User: What surface does this nanobody cover on its target, a four-helix bundle protein from a Gemmatimonadota bacterium?

Target: MGDFKGLRAWQEAKSLVVSSHRAIAKLPSHERFRLGDQWRRAAESVALNIAEGASRSGPRQFRRYLDFALGSLHELEAILELVGALEYLPEQELRELRLRRANCARMVYGLFRKMSSSPAASSSHHTRPGSRRGPR

Starting nanobody: QVQLQESGGGLVQPGGSLRLSCAASGSTFRIFSMGWYRQPPGKQREWVATIFFDGDPFYADSVKGRFAISRDNAKNTVYLQMNDLKPEDTAVYYCNANTRNGRSWGQGTQVTVSS

Here is the predicted structure of the unmutated complex.
Amino acid sequence: MGDFKGLRAWQEAKSLVVSSHRAIAKLPSHERFRLGDQWRRAAESVALNIAEGASRSGPRQFRRYLDFALGSLHELEAILELVGALEYLPEQELRELRLRRANCARMVYGLFRKMSSSPAASSSHHTRPGSRRGPR
Amino acid sequence: QVQLQESGGGLVQPGGSLRLSCAASGSTFRIFSMGWYRQPPGKQREWVATIFFDGDPFYADSVKGRFAISRDNAKNTVYLQMNDLKPEDTAVYYCNANTRNGRSWGQGTQVTVSS
Repeated sequence: MGDFKGLRAWQEAKSLVVSSHRAIAKLPSHERFRLGDQWRRAAESVALNIAEGASRSGPRQFRRYLDFALGSLHELEAILELVGALEYLPEQELRELRLRRANCARMVYGLFRKMSSSPAASSSHHTRPGSRRGPR
Repeated sequence: QVQLQESGGGLVQPGGSLRLSCAASGSTFRIFSMGWYRQPPGKQREWVATIFFDGDPFYADSVKGRFAISRDNAKNTVYLQMNDLKPEDTAVYYCNANTRNGRSWGQGTQVTVSS
């Protein structure tokens, strides 16, 4: 397993999961297993994709998992808009959830960009400069 | 595929304690959190507690300070220590495990708090 626990993106994603569980418990009972399930799955997917990408892959594979995490963060944005439109939560709590999601998204996107520009992402042999470079 | 086996339920007096266990087997390497839900008589299942892969726990407000969730990674087992039990804690308690592909549930174990 890689050291994903030291990533700010992981810590923010975990915090988003915690906040999500608490907020879902406040939804109307008919939504806890409908919208609440979608919400919980999206939030958990963010954290899982960060952890899985960091632990098993080089920069290219990590980037792919971070893209999945960004997709789940976009789904969460849509869910929070619906929660707001349906007035399921107090405005202050909804505002805090939106901020936490946005912070997580910025950290995941920043990490995604870092993996896209890494020389290791475009090369499988960083310890063999002559072999990768040749006459070029 | 994760399989979950709960144990430890029973009858207890108000103020008493019980410890629930949930052993996970199968594809356990994909579990990033485990937790407990409960279903009181005639009510919908409600969240109780969750523990992340790294050992960080968090709780529903109704049980915070009375319940403690813990994990033994060597045994792939999660525990719920329930103290200061009240009649409203009476429910079927379900263990769950969360993975990328969804949630796995145990069969449930009955906890009854009665004089």

Advisor: It covers a mostly helical face, where the target's nonpolar F4, V17, V18 and L48 lie among charged residues such as K14, R40, E44 and E52, and it reaches F33 in a target loop. Numbering is sequential along each chain, not by an antibody scheme. All complexes here are modelled, so structures and binding outcomes are predictions, not measurements.

User: In the binder's CDR3, R103 rests against target R40. What does R103S do?

Advisor: It is predicted to improve binding. Serine makes no lasting contact, while the binder's Y37 gains packing against target F33. The likely benefit is relief of repulsion between the arginines. This mutant becomes the template, the best design so far, on which further mutations are made.

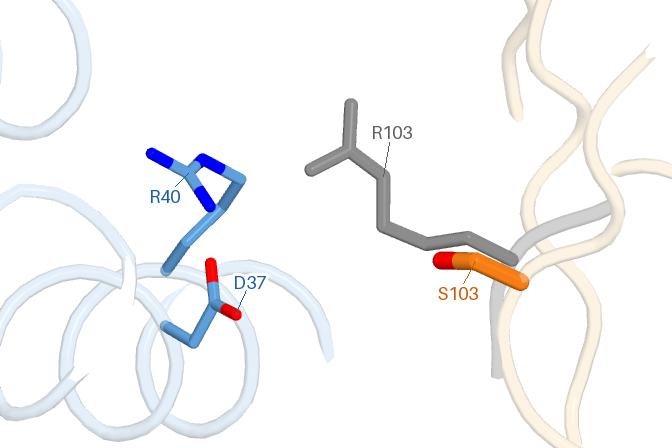
R103S near target D37 and R40, with the old side chain gray, the new one orange and target residues blue. Only one of the repeated predictions is pictured each time, with dashes for its possible hydrogen bonds; the description keeps to bonds found in a majority of the models.

User: CDR3's T99 grazes target L48. How does T99S fare?

Advisor: Computed binding is about level, so the template stays. Serine has no steady partner, suggesting that threonine's methyl group contributes little.

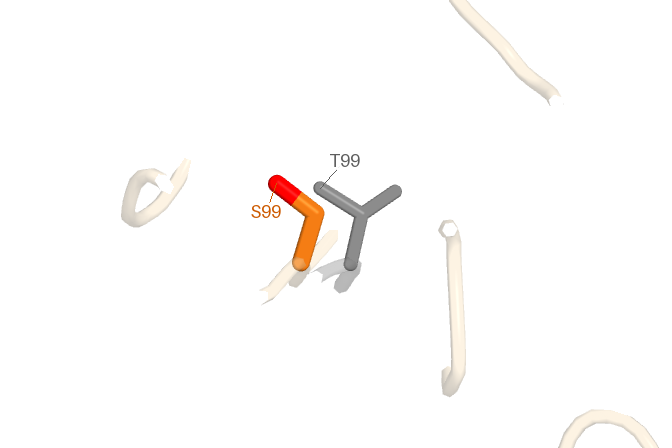
T99S, with no target residue close enough to draw.

User: F32 in CDR1 packs against target W10, E44, A47 and L48. What about F32W?

Advisor: Predicted affinity falls. Tryptophan keeps E44 and L48 but loses W10 and A47, perhaps because its larger ring cannot settle into the same nonpolar patch.

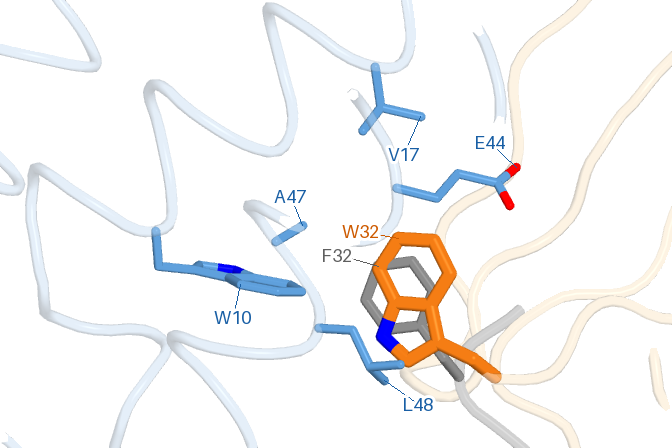
F32W with target W10, V17, E44, A47 and L48.

User: And R30Y? In the template, this CDR1 arginine only brushes target E52.

Advisor: The mutation is predicted to impair binding. Tyrosine makes only glancing contact with target L48 and E52. Arginine's positive charge may attract E52 even without a steady salt bridge.

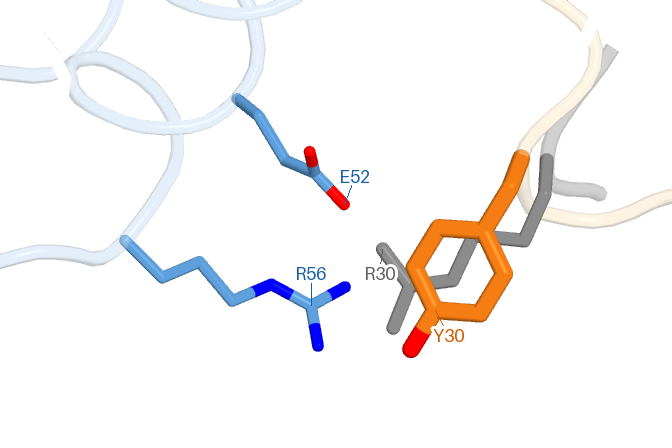
R30Y with target E52 and R56.

User: CDR2's D54 lies against target K5 and forms a salt bridge with K14. What happens with D54F?

Advisor: Computed binding goes down sharply, and the mutant cannot be placed reliably on the target. Its contacts are therefore unknown, but a bulky, uncharged ring probably suits those lysines poorly.

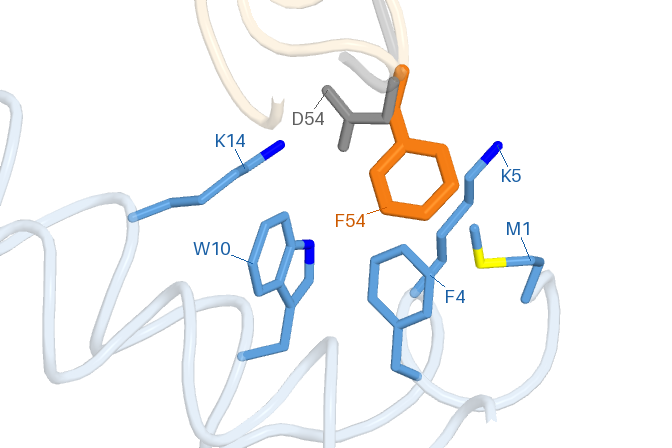
D54F laid onto the template's pose, with target M1, F4, K5, W10 and K14.

User: N98 in CDR3 just reaches target E44. What does N98R bring?

Advisor: Predicted affinity rises. Arginine packs against E44 and forms a salt bridge with it, so added reach and complementary charge are the likely explanation. The template now carries R103S and N98R.

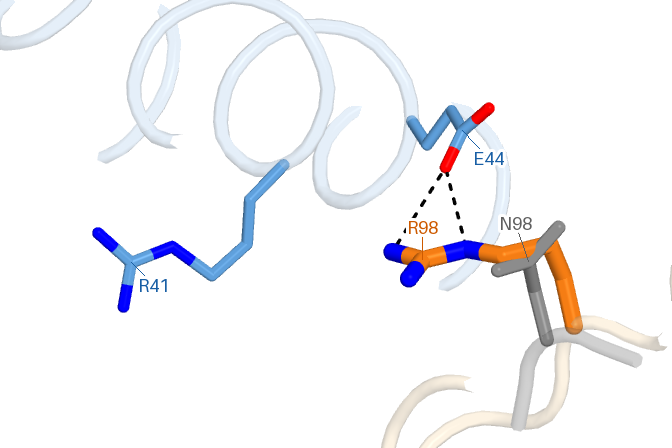
N98R with target R41 and E44.

User: The binder's F32 now touches target W10, A47 and L48. How about F32Q?

Advisor: It is predicted to be damaging. Glutamine retains only L48. The binder's CDR2 contacts also shift: F52 trades target K14 and V18 for W10 and A47, and F53 picks up L48. Together with F32W, this suggests that the patch favors phenylalanine's shape and nonpolar character.

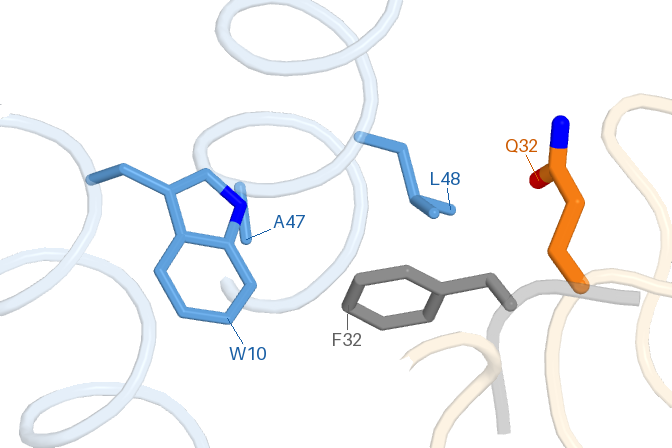
F32Q with target W10, A47 and L48.

User: F58 in CDR2 sits against target V18 and H21. What is the result of F58W?

Advisor: Predicted affinity falls steeply, and no dependable bound arrangement emerges. The larger ring may be hard to accommodate, though there are no contacts to confirm that.

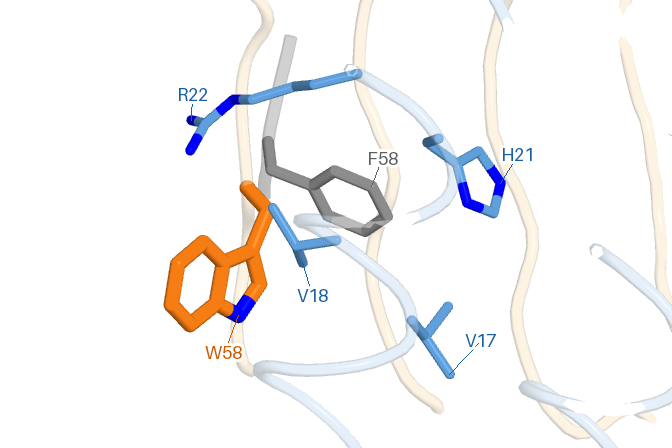
F58W with target V17, V18, H21 and R22.

User: CDR2's D56 forms a salt bridge with target K14. What follows from D56V?

Advisor: Computed binding drops a long way, leaving the binder's placement uncertain. Valine cannot pair with a charge, so, taken with D54F, this suggests that K14 wants both aspartates.

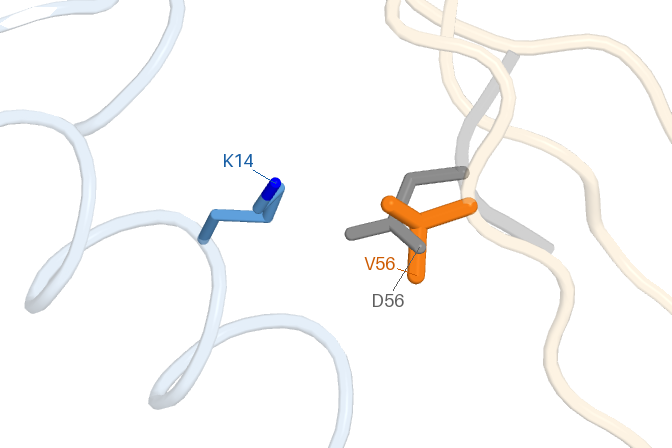
D56V with target K14.

User: F52, also in CDR2, packs against target K14, V17 and V18. How does F52Y do?

Advisor: It is predicted to impair binding severely, and the modelled complex is too uncertain to interpret. Tyrosine adds only a hydroxyl, so this largely nonpolar spot may lack the room or a hydrogen-bond partner for it.

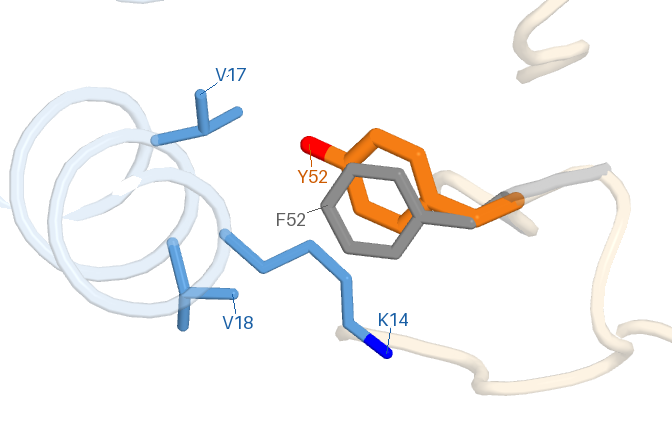
F52Y laid onto the template's pose, with target K14, V17 and V18.

User: Back at the binder's F58, against target V18 and H21, what about F58Y?

Advisor: Computed binding goes down. Tyrosine keeps both contacts and adds a hydrogen bond to H21, so the contacts do not explain the loss. One possibility is that stripping water from the hydroxyl costs more than the bond returns.

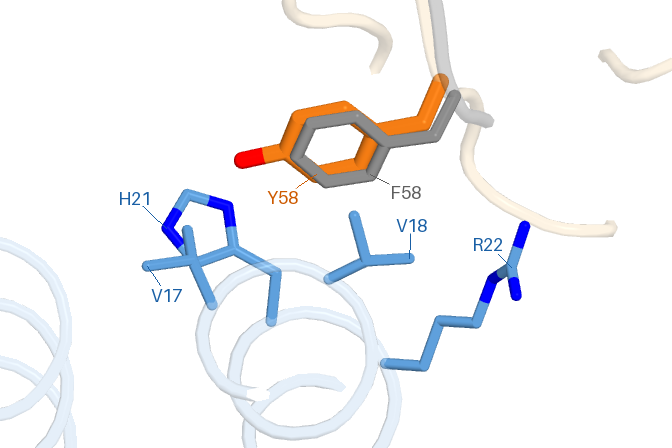
F58Y with target V17, V18, H21 and R22.

User: And F58V, replacing the ring on V18 and H21 with a short, branched side chain?

Advisor: That is predicted to be highly damaging. Valine touches target V18 and R22 but loses H21, while the binder's R30 gains a salt bridge with target E52. The branched shape may sit awkwardly against the helix, though the contacts leave the cause open.

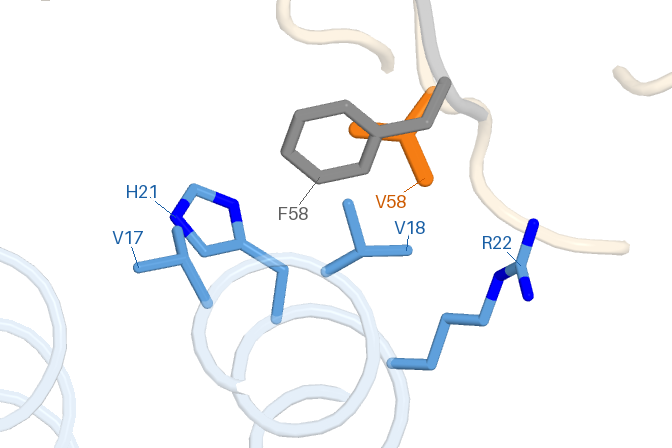
F58V with target V17, V18, H21 and R22.

User: The binder's T99 still only grazes target L48. What does T99L do?

Advisor: Predicted affinity is essentially unchanged, and the template keeps threonine. Leucine also makes only fleeting contact with L48. With serine faring similarly, this side chain seems to matter little to the interface.

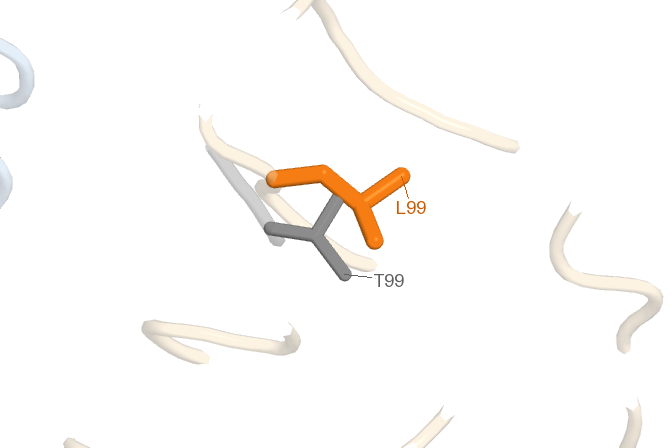
T99L, with no target residue near enough to show.

User: What if F58G removes the side chain facing target V18 and H21 altogether?

Advisor: It is predicted to be tolerated, with about the same computed binding, so the template keeps F58. Glycine only skims V18. The binder's D54 gains packing against target W10 and K14, plus a hydrogen bond to W10. Meanwhile, binder Y37 loses its packing with target F33 and its hydrogen bond to R40, and binder W47 loses target R22. This readjustment may compensate for the missing ring. Lost packing alone therefore seems unlikely to explain the valine result.

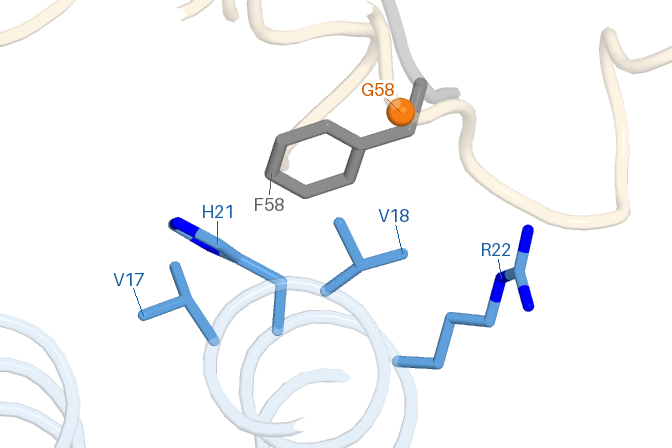
F58G with target V17, V18, H21 and R22.

User: S33 in CDR1 has no regular partner on the target. How does S33L turn out?

Advisor: Computed binding goes up. Leucine rests against target E44, and the binder's framework W105 gains contact with target F33. The longer side chain probably fills space along the glutamate's carbon chain that serine cannot reach. S33L joins the template.

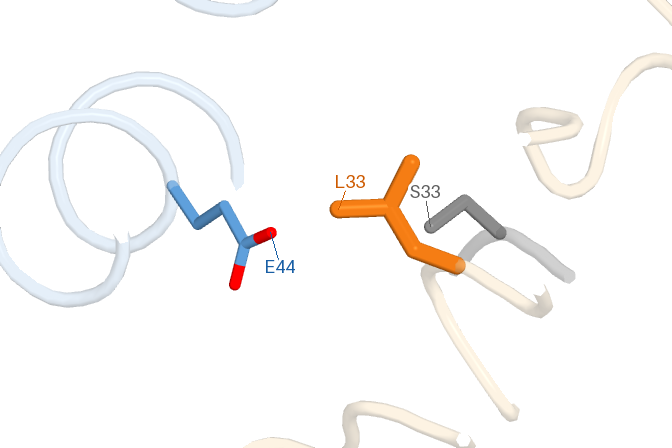
S33L with target E44.

User: Which design is best overall?

Advisor: The mutant carrying S33L, N98R and R103S. Its predicted binding is far better than the starting nanobody's, and its interface is modelled with confidence.

Final nanobody: QVQLQESGGGLVQPGGSLRLSCAASGSTFRIFLMGWYRQPPGKQREWVATIFFDGDPFYADSVKGRFAISRDNAKNTVYLQMNDLKPEDTAVYYCNARTRNGSSWGQGTQVTVSS

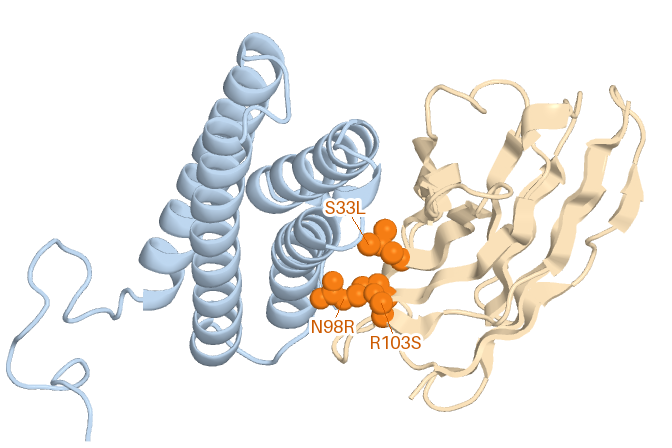
The final complex, with the target pale blue, the binder pale orange and the side chains from S33L, N98R and R103S as orange spheres.

User: What does this target want from a binder?

Advisor: The predictions favor phenylalanines on its nonpolar patches, with matching charges around them. CDR2 appears central, with F52 against target K14, V17 and V18, and aspartates at 54 and 56 paired with K14. In CDR1, F32 suits target W10, A47 and L48. Binder position 58 accepts phenylalanine or, with a readjusted interface, glycine, but fares poorly with tryptophan, tyrosine or valine.

At target E44, the predictions favor leucine at binder position 33 and arginine at 98. Near target E52, which pairs with the binder's R100, they prefer arginine to tyrosine at binder position 30. Position 99 is permissive among the residues tried. They disfavor a positive charge at 103 beside target R40, nonpolar replacements for the two aspartates, a larger ring or glutamine at 32, and even one added hydroxyl at 52.